The target is a DUF1636 domain-containing protein from Alphaproteobacteria.

Target sequence: MTVFVCTTCRHPDDATDAQPRAGARLAAMLAQPREGVEVREVECLANCKRGPSVAMARPGGWSYVFGGLSPADAAAVLEGAQLLSGSADGLMPWRGRPEPLKRGLVARIPPLPGAPA

Starting nanobody, numbered sequentially along the chain: DVQLVESGGGLVQPGGSLRLSCAYSGSSYRVAVVDWYRQAPGKERELVAGIYRRVSTYADSTNYADSVKGRFTISRDSAKNTVYLQMNSLKPEDTAVYYCNAMAVSYYRAGEYWGQGTQVTVSS

All structures and binding outcomes below are computational predictions, and none has been measured.

## Mutant 1: position 55

The mutation is V to Y at position 55, in CDR2. The binder's V55 lies against target A31, V39 and E41, and its backbone forms a hydrogen bond with E41. This mutant is predicted to bind far more weakly than its parent, the starting design, which is retained.

With Y55, the binder cannot be placed reliably on the target. A likely reason is size: a phenol ring needs much more room than valine, and making that room could pull the backbone away from E41.

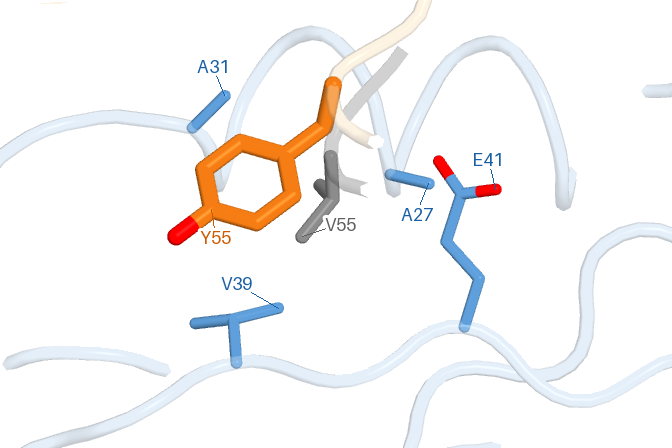
V to Y at position 55 near target A27, A31, V39 and E41, with the old side chain in gray, the new one in orange and target residues in blue. The close-ups each come from a single predicted structure, whose polar contacts are dashed; some don't hold up in repeat predictions, and the text doesn't count them.

## Mutant 2: positions 28, 32 and 33

CDR1 receives S to G at position 28, A to N at position 32 and V to I at position 33. The binder's S28 has no consistent contact, while its A32 touches target A28 and M29 and its V33 touches target R25. The set is predicted to enhance affinity, and this mutant becomes the parent.

G28 remains out of steady contact. N32 keeps the contacts of alanine and adds hydrogen bonds to the backbone of target A28 and A31, and I33 reaches target A28 and M29 as well as R25. Elsewhere, binder Y107 gains a hydrogen bond to target Q82, while binder R30 loses its bonds to the target backbone and V105 leaves target M29. An amide and a slightly longer aliphatic side chain plausibly fit this helical surface more closely, but the gain cannot be assigned to any one mutation.

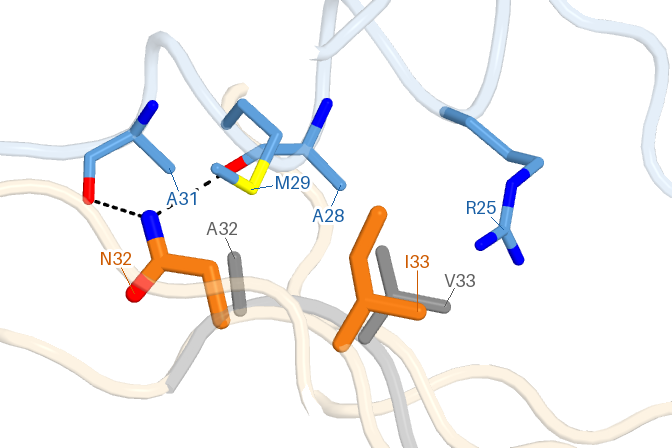
A to N at position 32 and V to I at position 33, with target R25, A28, M29 and A31.

## Mutant 3: position 32

The mutation is N to T at position 32, where the binder's asparagine rests against target A28 and M29 and bonds to the backbone of A28 and A31. The prediction is a much worse binder, so N32 stays.

T32 touches only target M29. Binder R30 picks up a hydrogen bond to the backbone of target A31, but binder R53 and V55 lose contact with target A31 and V39, respectively. Threonine is polar, yet its short, branched side chain probably cannot reach the backbone groups that the amide does.

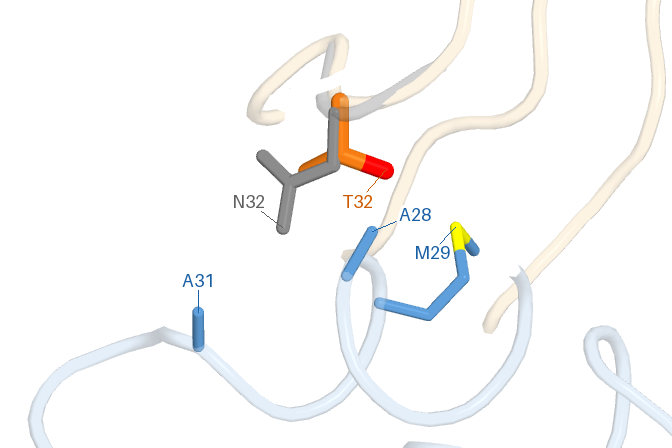
N to T at position 32, with target A28, M29 and A31.

## Mutant 4: position 110

The mutation is A to P at position 110, a CDR3 residue that touches target A72. Introduced into the parent, it is predicted to impair binding severely and is not kept.

The model finds no dependable arrangement for the complex. Proline is bulkier than alanine, restricts the backbone and lacks an amide hydrogen, so it may crowd the contact or distort CDR3.

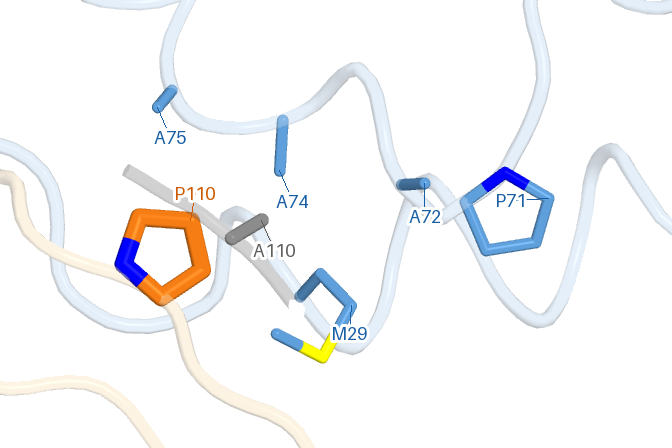
A to P at position 110, with target M29, P71, A72, A74 and A75.

## Mutant 5: position 107

The mutation is Y to L at position 107, in CDR3. The tyrosine lies along target R34, bonds to it through the binder backbone, and also forms a hydrogen bond with target Q82. The change seems to leave predicted affinity about intact, and the parent keeps Y107.

L107 preserves both interactions with R34 but loses the bond to Q82. This suggests that the Q82 bond contributes little, and that a nonaromatic hydrophobic side chain can cover R34 adequately.

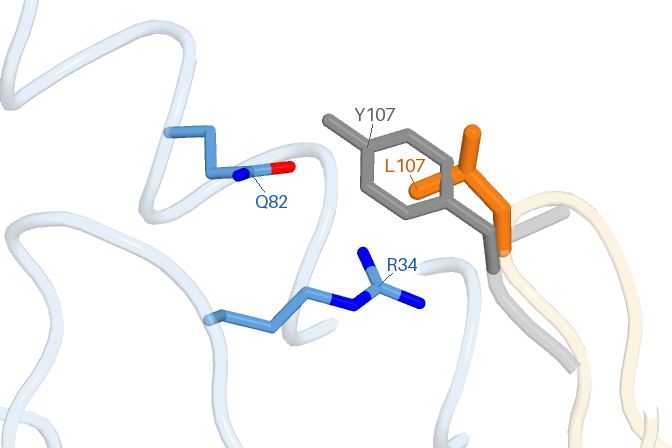
Y to L at position 107, with target R34 and Q82.

## Mutant 6: position 110

The mutation is A to Y at position 110, replacing the methyl group that meets target A72. The resulting binder is expected to bind much more weakly than the parent, and A110 is retained.

Y110 touches target M29 as well as A72, but other contacts disappear: binder M103 with target A72, R53 with target A31, and Y107 with target Q82. The ring probably wedges into a space suited to a small residue and shifts its neighbors.

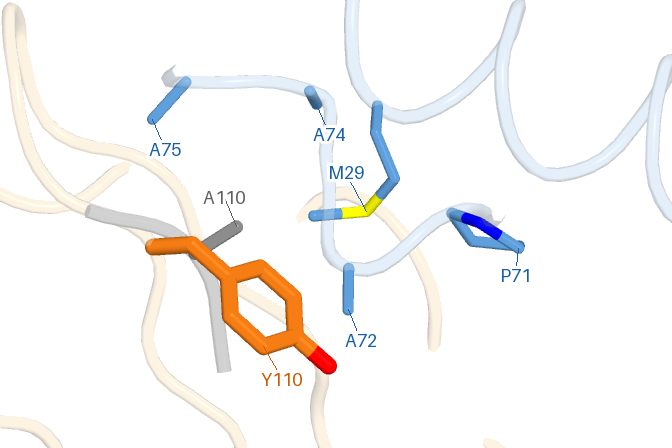
A to Y at position 110, with target M29, P71, A72, A74 and A75.

## Mutant 7: position 58

The mutation is Y to V at position 58, a CDR2 residue with no persistent target contact. The prediction classes it as affinity-enhancing, and V58 is carried into the new parent.

V58 makes no steady contact either. Binder N32 gains a hydrogen bond to the backbone of target M29, while binder R53 loses contact with target A31. The effect may be indirect, through the shape of CDR2, but the contacts do not explain it.

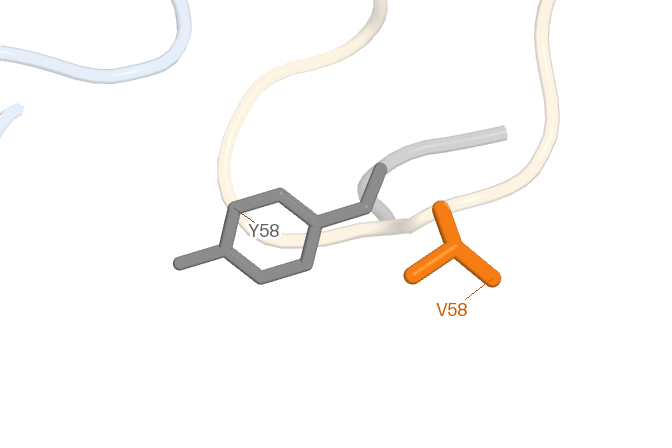
Y to V at position 58, with no target residue close enough to be drawn.

## Mutant 8: positions 33, 35 and 52

This mutant combines I to L at position 33, D to T at position 35 and Y to D at position 52. In the parent, I33 contacts target R25, A28 and M29, D35 forms a salt bridge with target R25, and Y52 lies against target P20 and A28. Together the mutations give a far worse predicted binder, and none is kept.

No well-defined complex emerges. The mutations reshape an aliphatic contact, remove the countercharge for R25 and put a small acid where a ring covered nonpolar surface. Any of these could be costly, and their effects cannot be separated.

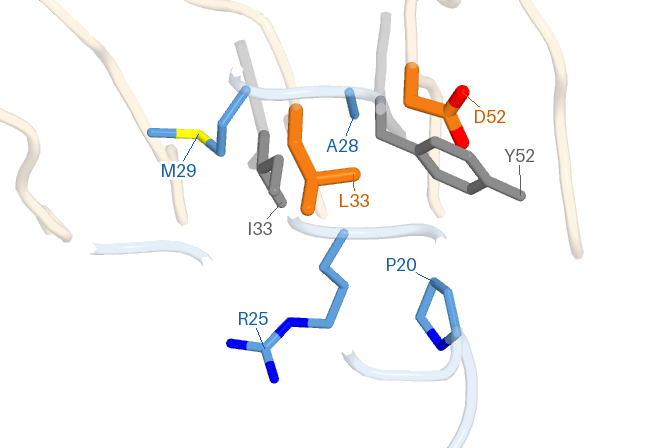
I to L at position 33 and Y to D at position 52, with target P20, R25, A28 and M29.

## Mutant 9: position 110

The mutation is A to E at position 110, the binder residue facing target A72. In the parent background it is predicted to weaken binding sharply, so alanine stays.

The binder's placement becomes uncertain. Glutamate brings both length and charge to a largely nonpolar patch. Because proline and tyrosine also fare poorly in the predictions, limited room is the simplest shared explanation.

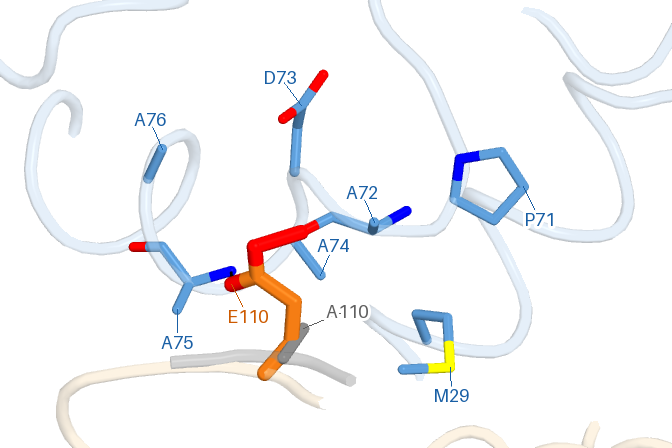
A to E at position 110, with target M29, P71, A72, D73, A74, A75 and A76.

## Mutant 10: position 30

The mutation is R to Y at position 30, in CDR1, where the arginine lies against target Q32 and forms a hydrogen bond with it. The change appears to raise predicted affinity, and this mutant becomes the parent.

Y30 stays against Q32 without the hydrogen bond. The binder's N32 now bonds to target Q32 instead and gains contact with target A28. An uncharged side chain at position 30 may cover the glutamine while leaving its amide free to pair with N32.

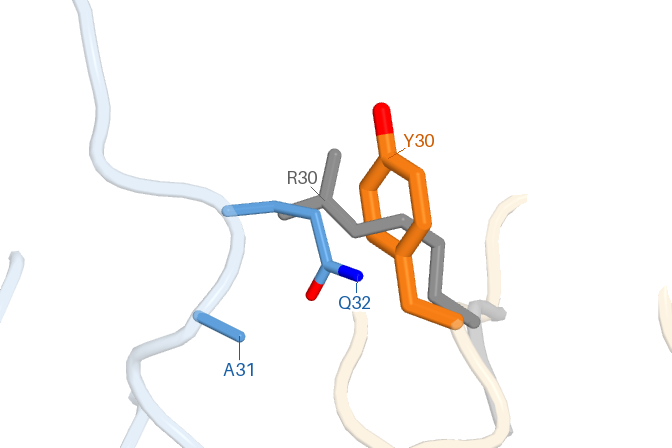
R to Y at position 30, with target A31 and Q32.

## Mutant 11: position 55

The mutation is V to F at position 55. In the current parent, the valine contacts target A27, V39 and E41 and bonds to E41 through its backbone. This mutant is computed to bind far less strongly than the parent, which keeps V55.

F55 touches target A31 and P33 instead, and the backbone bond to E41 is gone. Binder R54 gains contact with E41, but binder N32 loses its interactions with target M29 and Q32. As with tyrosine, the ring seems too large for the valine site, and the disturbance extends to CDR1.

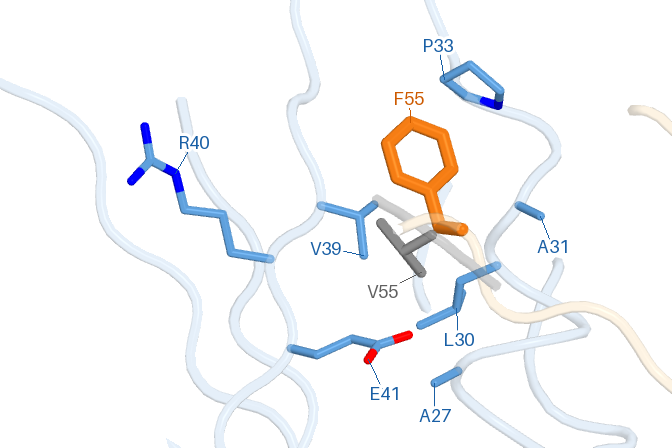
V to F at position 55, with target A27, L30, A31, P33, V39, R40 and E41.

## Mutant 12: positions 30, 53 and 106

The mutations are Y to M at position 30, R to K at position 53 and S to G at position 106. The parent's Y30 contacts target Q32, its R53 contacts target A31, and its S106 only grazes target R34 and A75. The combination is predicted to be roughly affinity-neutral and is not carried forward.

M30 still lies against Q32, K53 only brushes target A28, A31 and Q32, and G106 remains marginal. Binder Y107 loses its bond to target Q82. These positions appear tolerant, and position 30 may not need a ring, although opposing effects could cancel.

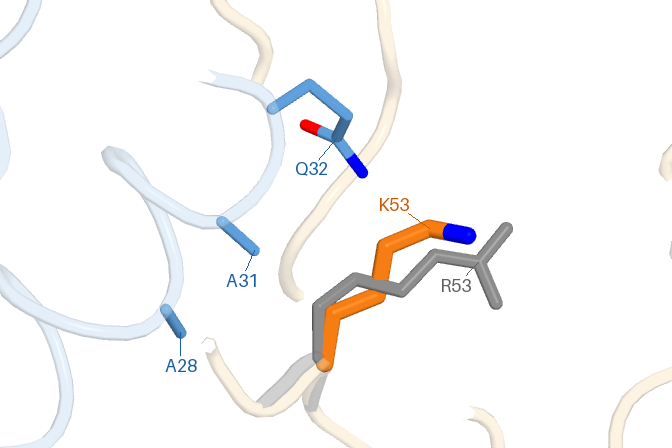
R to K at position 53, with target A28, A31 and Q32.

## Mutant 13: position 32

The mutation is N to D at position 32. The binder's asparagine now rests against target A28 and M29 and forms hydrogen bonds with their backbone and with target Q32. The modelled result is a much worse binder, and N32 is retained.

The mutant has no clear predicted binding mode. Aspartate matches asparagine in size, but its charged side chain cannot donate hydrogen bonds. It would probably face target backbone carbonyls that need a donor.

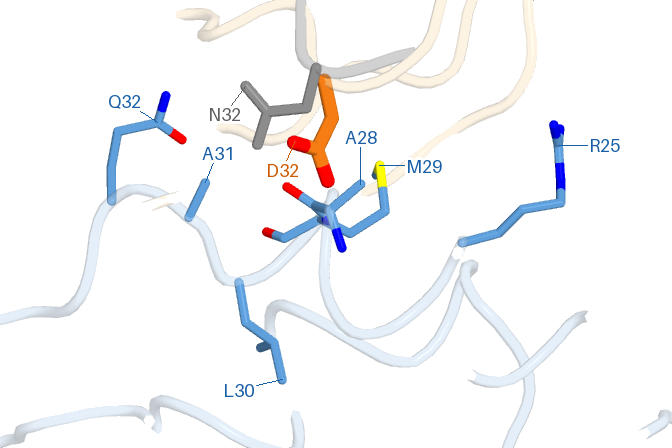
N to D at position 32, laid onto the parent's pose, with target R25, A28, M29, L30, A31 and Q32.

## Mutant 14: position 32

The mutation is N to E at position 32, replacing the amide that bonds to target Q32 and the backbone of A28 and M29. In this binder it is predicted to impair binding, so it is not kept.

E32 still touches target A28 and M29 and bonds to Q32, but the backbone bonds are lost. New interactions of binder R53 with target A28 and binder N63 with the backbone of target Q19 evidently do not compensate. The missing donor is again the likely cause. The predicted loss is milder than with aspartate, perhaps because the longer side chain can turn its charge away from the backbone.

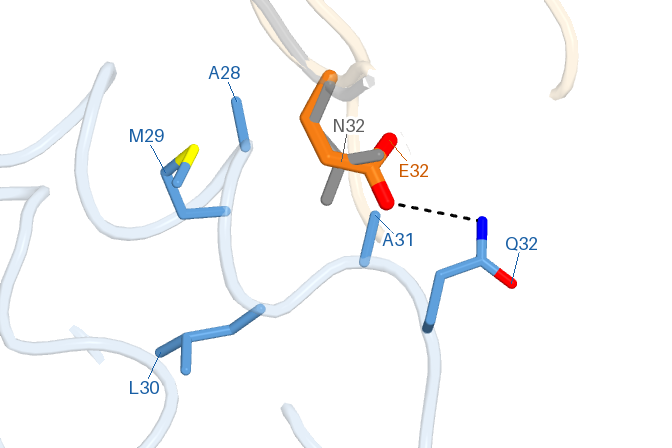
N to E at position 32, with target A28, M29, L30, A31 and Q32.

## Mutant 15: position 103

The mutation is M to E at position 103, in CDR3, where the methionine sits against target M29, P71 and A72. It seems to diminish predicted affinity greatly, and M103 stays.

The model cannot settle on a position for the binder. All of the methionine's partners are nonpolar, so a carboxylate here would probably shed water without gaining a compensating interaction.

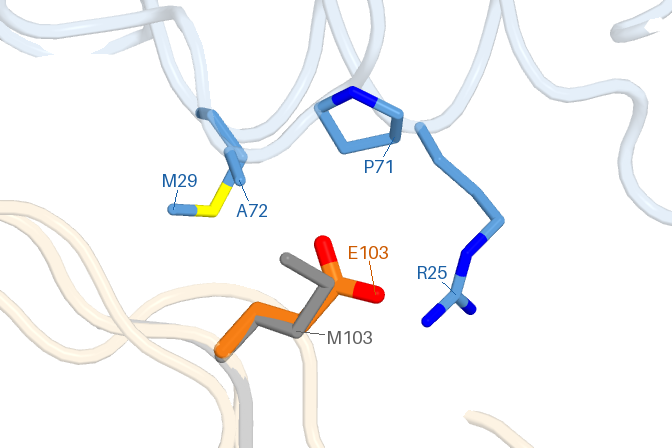
M to E at position 103, laid onto the parent's pose, with target R25, M29, P71 and A72.

## Final design

The best design is mutant 10, which carries G28, Y30, N32, I33 and V58. It has a confidently modelled interface and is predicted to bind far better than the starting nanobody.

Final sequence: DVQLVESGGGLVQPGGSLRLSCAYSGSGYYVNIVDWYRQAPGKERELVAGIYRRVSTVADSTNYADSVKGRFTISRDSAKNTVYLQMNSLKPEDTAVYYCNAMAVSYYRAGEYWGQGTQVTVSS

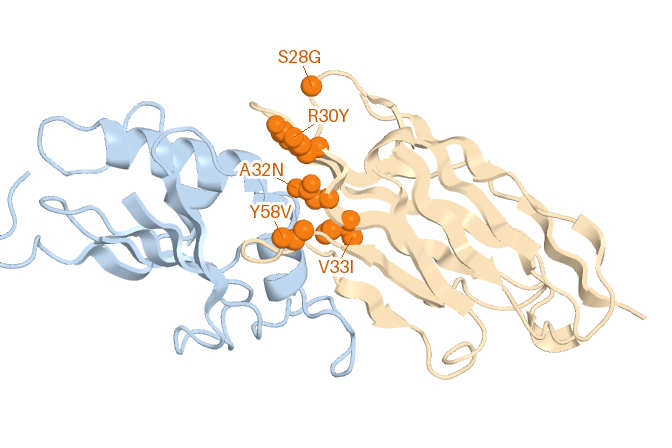
The final complex, with the target in pale blue, the binder in pale orange and side chains that differ from the start as orange spheres.

The predictions favor a binder that closely fits the target helix bearing R25, A28 and M29. Binder position 32 is best served by asparagine, whose amide can donate hydrogen bonds to the target backbone. Around it, nonpolar contacts come from I33, from Y52 against target P20 and A28, and from M103 against target M29, P71 and A72. Salt bridges join binder D35 to target R25 and binder R54 to target E41. The individual contributions of I33, D35, Y52 and R54 are untested.

Compact side chains are favored at binder positions 55 and 110, with valine beside target V39 and E41 and alanine against target A72. The edges allow more freedom: tyrosine is preferred to arginine at position 30, and either tyrosine or leucine serves at position 107 alongside target R34. The predictions argue against aromatic rings at positions 55 and 110, proline at 110, threonine at 32, acidic residues at 32, 103 and 110, and the combination of L33, T35 and D52.